The target is an LSM domain protein, and the sequence shown may be only one domain of it. LSM proteins belong to the Sm-like family, best known for its work with RNA.

The site considered here lies mostly on β-strands, with Leu15, Lys19, Phe21, Ala26 to Asp29, Ser40, His42, Asp44 and Leu49 to Phe52. Loop residues Asn17, Met32 to Glu35, Lys47 and Leu48 border it, and Gln56 adds a helical edge. It is a mixed surface, with greasy patches beside several acidic side chains.

The binder is a nanobody, a single antibody domain whose three loops (CDR1, CDR2 and CDR3) usually do the binding. Both chains are numbered sequentially. Structures and outcomes alike were computed, not measured: each binding label rests on how well the interface scored in a predicted structure.

Target sequence: MKLWTYVGKKVKIELTNGKIFTGRAAGFDDEMDNESGEDSIHLDSGKLLYDFDESQIKSIEVLD

Starting binder sequence: QVQLVESGGGLVQAGGSLRLSCAASGRTGSIKYMGWFRQAQGKEREFVATIVLRYGNTYYTNSVKGRFTISRDDATNTVYLQMNSLKPEDTAIYYCAAHRLSGGYTVLTPSNVDYWGQGTQVTVSS

The starting binder was the first parent. Its predicted placement on the target was too uncertain for any contact to be trusted.

## Design 1: L53A and Y105R

This design shortened Leu53 in CDR2 to alanine and replaced Tyr105 in CDR3 with arginine. Predicted affinity went down, plainly, and the parent stayed unchanged. Neither version had a dependable pose, so no contacts explain the drop. The edits removed greasy bulk at one position and exchanged an aromatic ring for a charge at the other; either change might have mattered.

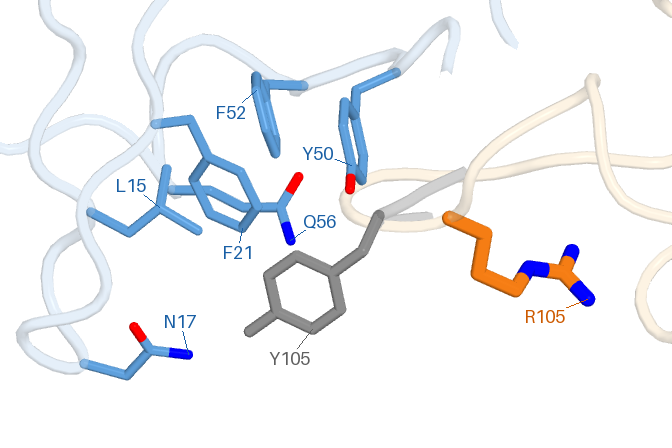
Close-up of Y105R, with the old side chain in gray, the new one in orange and target residues including Leu15, Phe21, Tyr50 and Phe52 in blue. These views use one predicted model apiece and draw its polar contacts as dashes; the description keeps to bonds found in a majority of the models.

## Design 2: G103Q and Y105I

Two CDR3 edits came together: Gly103 became glutamine and Tyr105 became isoleucine. With them in place, the target was predicted to be engaged worse than by the parent, which was kept. The pose was again uncertain before and after. Isoleucine is greasy but not aromatic, so losing the ring may have hurt, though the added side chain at 103 could equally be responsible.

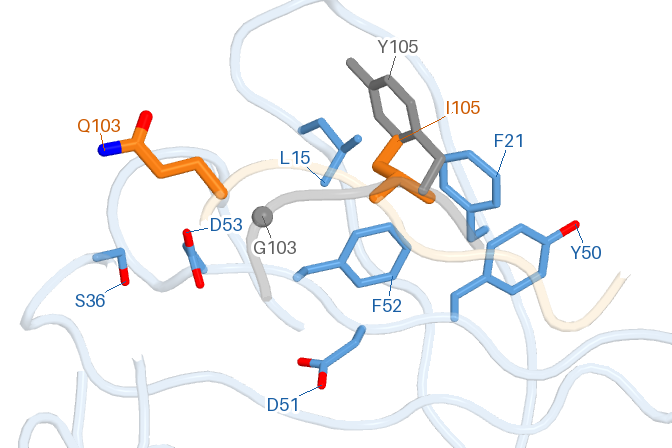
Close-up of G103Q and Y105I, with target residues including Leu15, Phe21, Asp51 and Phe52.

## Design 3: V52A and N57S

Both edits fell in CDR2, trimming Val52 to alanine and Asn57 to serine. Under this pair, interaction with the target was predicted to be disfavored, and neither edit was carried forward. Both side chains became smaller, which may have cost some packing, but without a reliable pose the contacts could not show where.

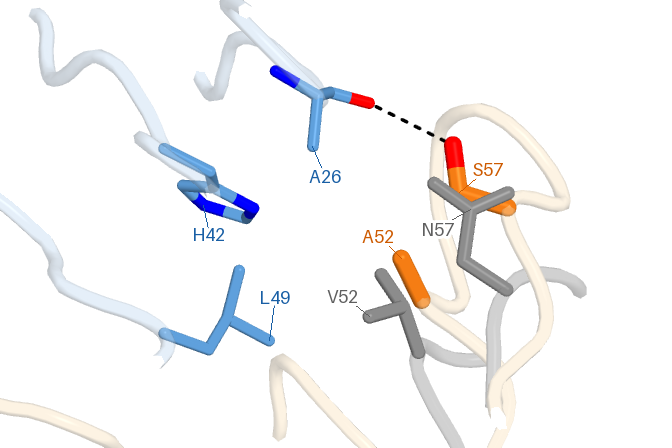
Close-up of V52A and N57S, with target residues Ala26, His42 and Leu49.

## Design 4: K32R and R54I

Lys32 in CDR1 became arginine, and Arg54 in CDR2 became isoleucine. Predicted affinity fell plainly, so the parent stood. The first edit kept a positive charge; the second removed one. On a site rich in acidic residues, the lost charge is the likelier culprit, but that is an inference from chemistry, since no contact could be trusted in either structure.

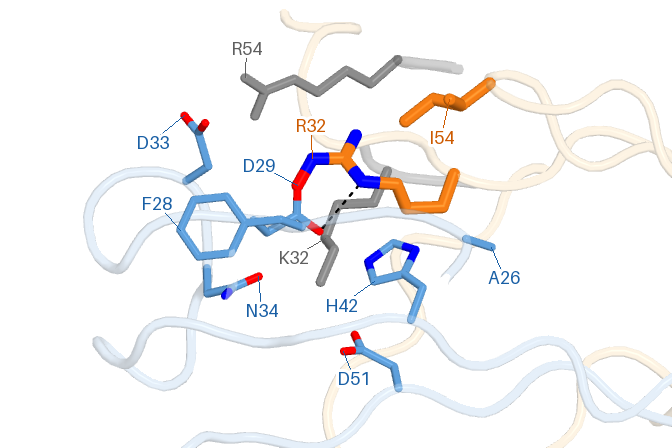
Close-up of K32R and R54I, with target residues including Asp29, Asp33, Asn34 and Asp51.

## Design 5: Y33L and Y59T

This design replaced two tyrosines, Tyr33 in CDR1 with leucine and Tyr59 in CDR2 with threonine. The target was modelled as engaged worse than by the parent, and both tyrosines were retained. Each edit gave up an aromatic ring, a plausible cost, but the uncertain poses could not say which loss counted.

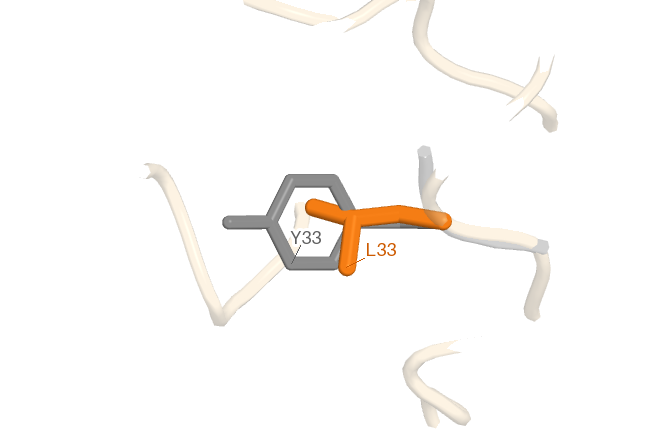
Close-up of Y33L, with the old binder laid onto the new pose and no target residue near enough to be drawn.

## Design 6: S102G

A single CDR3 edit turned Ser102 into glycine. Interaction with the target was predicted to be disfavored, plainly, and serine stayed. Because the edit stood alone, the drop belongs to it. Glycine has no side chain, so it gave up a small polar group and may have loosened the loop; the unreliable poses could not confirm either idea.

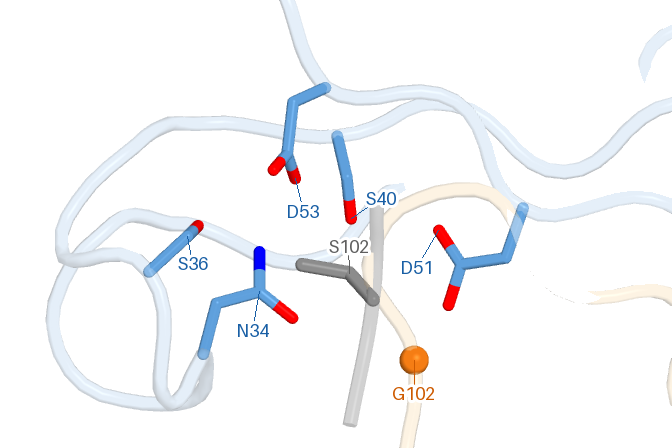
Close-up of S102G, with target residues including Asn34, Ser36, Asp51 and Asp53.

## Design 7: L101M

Leu101 in CDR3 became methionine. Predicted affinity stayed about level with the parent, and the edit was not adopted. Leucine and methionine are both greasy and similar in size, which fits a small effect. With no dependable pose on either side, there was no contact to compare.

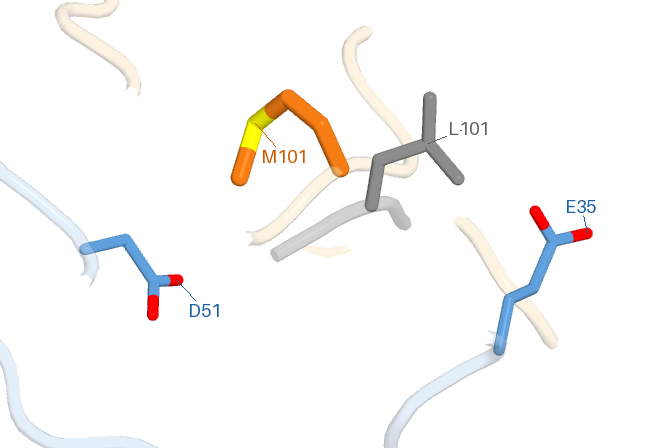
Close-up of L101M, with target residues Glu35 and Asp51.

## Design 8: R100G and L101P

Neighboring CDR3 residues changed here: Arg100 to glycine and Leu101 to proline. The target was predicted to be engaged worse than by the parent, which remained in place. The pair removed a positive charge and put a rigid residue beside a very flexible one. Either could have disturbed the loop, and the uncertain poses did not separate them.

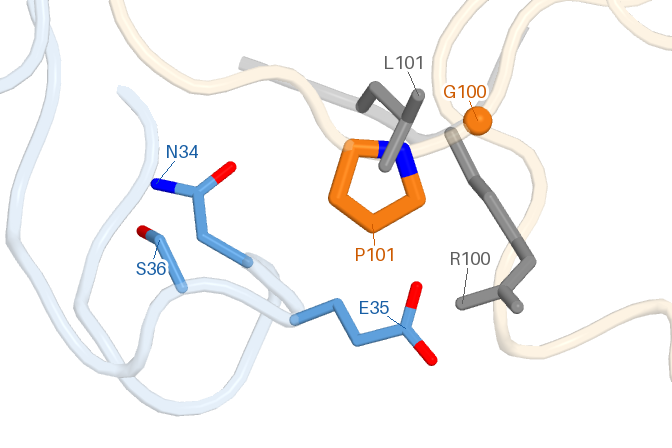
Close-up of R100G and L101P, with target residues Asn34, Glu35 and Ser36.

## Design 9: S30F and L108Q

Ser30 in CDR1 became phenylalanine, and Leu108 in CDR3 became glutamine. Interaction with the target was predicted to be favored, plainly, and both edits were carried forward in a new parent. The pose was now clear enough to read. Phe30 lay against the target's Asp33, Asn34 and Glu35, while Gln108 sat against Leu48 and its side chain hydrogen-bonded to the backbone of Leu49. Leucine could not have made that bond. The two edits arrived together, so the gain cannot be divided.

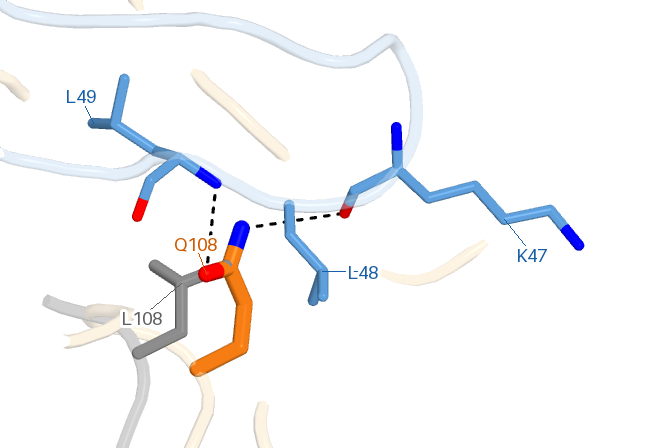
Close-up of L108Q, with target residues Lys47, Leu48 and Leu49.

## Design 10: L101M

The leucine-to-methionine edit at 101 was tried again, now on the new parent. Predicted affinity went up, plainly, and Met101 was carried forward. Leu101 had made only marginal contact with the target's Asp51; Met101 settled against it, perhaps because its side chain is longer and more flexible. Tyr105 also gained a backbone-to-backbone hydrogen bond with Asp51. There were losses too: Ser102 gave up a hydrogen bond to Asp53, and the backbone of Gly103 gave up bonds to Asp51 and Gln56. The same edit had been neutral earlier, so its value seemed to depend on its surroundings.

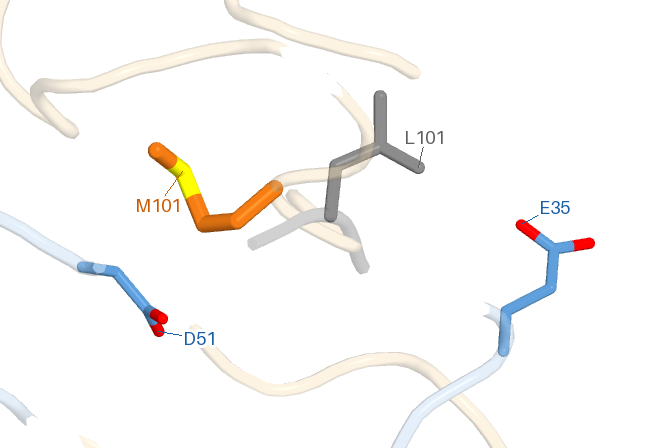
Close-up of L101M on the newer parent, with target residues Glu35 and Asp51.

## Design 11: R27N and V107L

Arg27 in CDR1 became asparagine, and Val107 in CDR3 became leucine. The target was predicted to be engaged worse than by the parent, so neither edit was kept. Position 27 had no lasting contact before or after. Position 107 kept both its packing on Leu49 and its backbone-to-backbone hydrogen bond there. Elsewhere, Tyr33 gained packing on His42 and Ser102 gained hydrogen bonds to Ser36 and Asp53, but Met101 lost its place against Asp51. That loss may have contributed; the edited positions themselves do not explain the result.

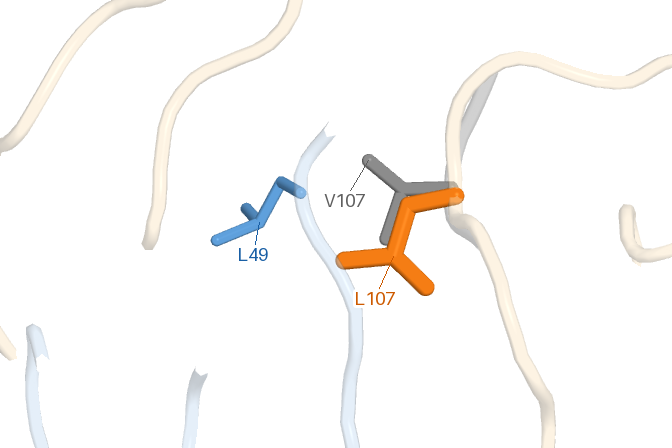
Close-up of V107L, with target residue Leu49.

## Design 12: Y59W

Tyr59 in CDR2 became tryptophan, on its own. Interaction with the target was predicted to be strongly disfavored, and tyrosine stayed. Tyr59 had rested against the target's Asp44 and Leu49; with tryptophan, the confident pose was gone. Tryptophan is also aromatic but larger, so the space here may not have suited the extra bulk.

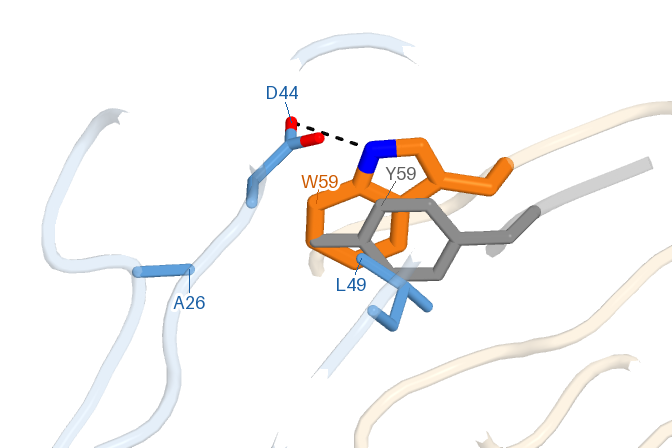
Close-up of Y59W, with target residues Ala26, Asp44 and Leu49.

## Design 13: Y59D and R100K

Tyr59 became aspartate, and Arg100 in CDR3 became lysine. Predicted affinity dropped by a large margin, and the parent was kept. Tyr59 had packed on Asp44 and Leu49, while Arg100 had packed on Glu35 and formed a salt bridge with it. Neither arrangement could be read afterward, as the pose was no longer reliable. Aspartate put a negative charge where the target already had Asp44, a likely source of repulsion, but the lysine edit may have shared the blame.

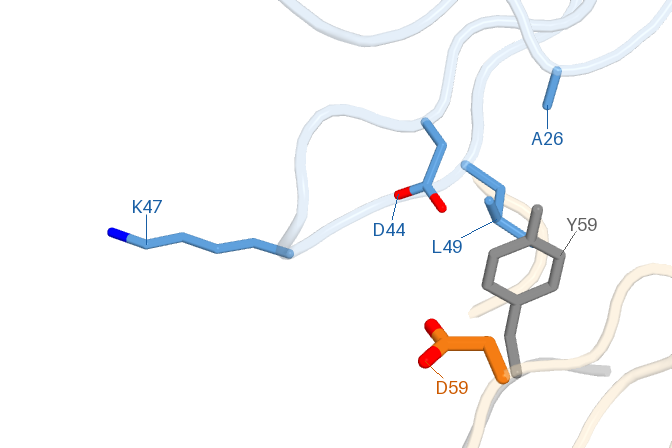
Close-up of Y59D, with target residues including Asp44, Lys47 and Leu49.

## Design 14: K32I and Y33S

Two adjacent CDR1 residues changed, Lys32 to isoleucine and Tyr33 to serine. The target was predicted to be engaged far worse than by the parent, and both edits were dropped. Lys32 had formed salt bridges with Asp29 and Asp51 and hydrogen bonds to Asn34 and Ser40. Tyr33 had hydrogen-bonded to His42 and Asp51 and packed on Leu49 and Asp51. Isoleucine carries no charge and serine has no ring, so much of this was probably lost, along with the confident pose. The shares of the two edits remain unknown.

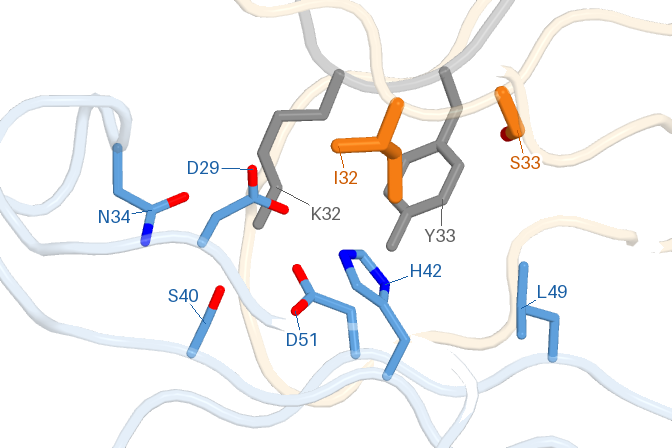
Close-up of K32I and Y33S, with target residues including Asp29, Asn34, His42 and Asp51.

## Design 15: F30R and Y55L

Phe30 in CDR1 became arginine, and Tyr55 in CDR2 became leucine. Interaction with the target was predicted to be strongly disfavored, so the parent stayed. Phe30 had covered Asp33, Asn34 and Glu35. Tyr55 had packed on Gly27, Phe28 and His42, with its side chain hydrogen-bonded to the backbone of Phe28. No confident pose survived. Leucine cannot form that hydrogen bond, which may explain part of the fall; the contribution of Arg30 cannot be isolated.

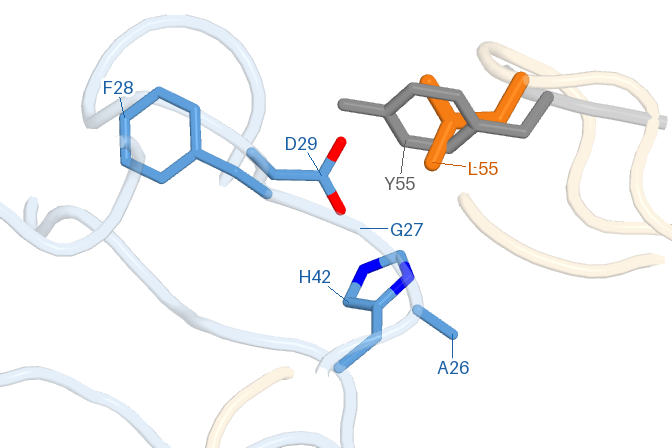
Close-up of Y55L, with target residues including Gly27, Phe28 and His42.

## Design 16: Y105F

Tyr105 in CDR3 became phenylalanine, a change that removes only a hydroxyl group. Predicted affinity went down, plainly, and tyrosine was retained. Phe105 still packed on Phe52 and kept the backbone-to-backbone hydrogen bond with Asp51, but contact with Leu15 was lost. The backbone of Gly103 gained a hydrogen bond to Gln56, which did not make up the difference. The ring alone was apparently not enough here; the hydroxyl's polarity may have helped.

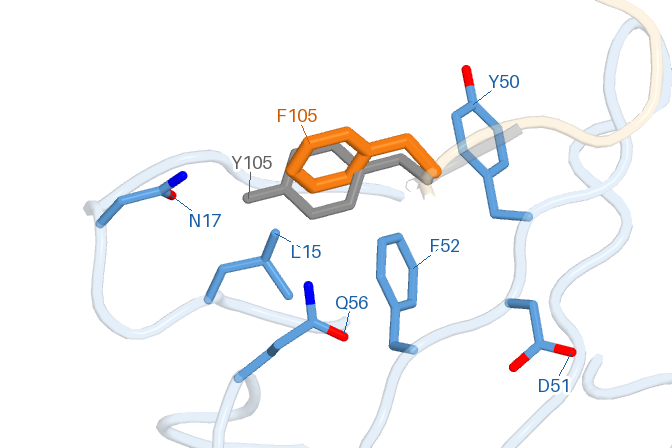
Close-up of Y105F, with target residues including Leu15, Asp51, Phe52 and Gln56.

## Design 17: F30Y and H99Q

Phe30 in CDR1 became tyrosine, and His99 in CDR3 became glutamine. The target was predicted to be engaged far better than by the parent, and both edits were carried forward. Tyr30 kept the packing on Asp33, Asn34 and Glu35, while position 99 had no lasting contact before or after. Lys32 gained packing on Asn34, and the backbone of Gly103 gained a hydrogen bond to Gln56. Tyrosine's polar hydroxyl may suit this polar, acidic loop better than phenylalanine, but the contacts hardly account for so large a gain, and the edits were not tested apart.

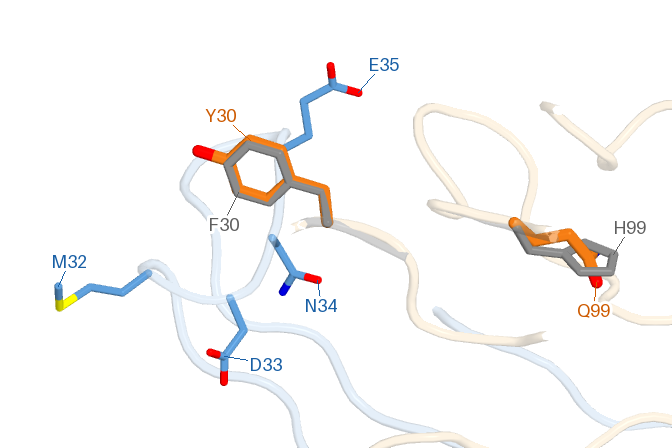
Close-up of F30Y and H99Q, with target residues Met32, Asp33, Asn34 and Glu35.

## What this target wants from a binder

Design 17 was the overall best, predicted to be far better than the starting binder. It carried S30Y, H99Q, L101M and L108Q.

Final binder sequence: QVQLVESGGGLVQAGGSLRLSCAASGRTGYIKYMGWFRQAQGKEREFVATIVLRYGNTYYTNSVKGRFTISRDDATNTVYLQMNSLKPEDTAIYYCAAQRMSGGYTVQTPSNVDYWGQGTQVTVSS

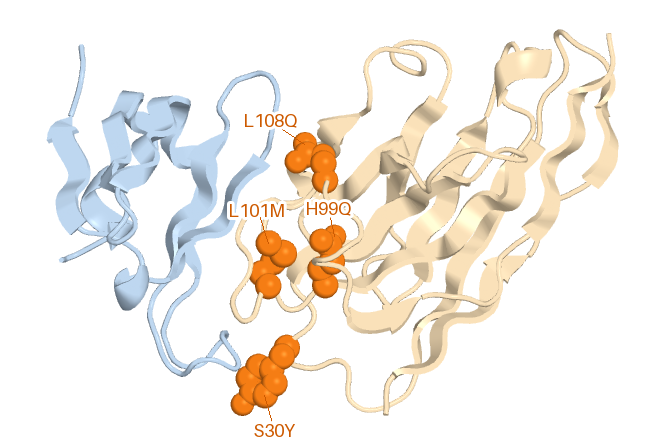
The whole complex, with the target in pale blue, the binder in pale orange and the side chains changed from the start as orange spheres.

The predictions favored tyrosines across the middle of the site. Tyr59 had the clearest support: tryptophan alone was far worse, and threonine and aspartate fared badly in pairs. At 105, even phenylalanine was worse, and by the end Tyr105 packed on Leu15, Phe21, Tyr50 and Phe52. Tyr33 and Tyr55 combined packing with hydrogen bonds, though their replacements were only tested alongside other edits.

Positive charge suited the acidic residues. Lys32 paired with Asp29 and Asp51, Arg54 with Asp33, and Arg100 with Glu35. Every design that altered these positions was predicted to be worse, but always with a second edit present.

An aromatic residue at 30, especially tyrosine, appeared in both designs that changed this position and gained. Gln108 suited the backbone of Leu49, and Met101 helped once the pose was settled. Credit for 30, 99 and 108 remains shared. Ser102 was better left alone, since glycine was worse there.

The predictions advised against trading these tyrosines for smaller or aliphatic side chains, adding negative charge beside Asp44, or removing the positive charges that face the acidic residues. They also showed that a single new hydrogen bond, such as the one from Gly103 to Gln56, did not guarantee a better design.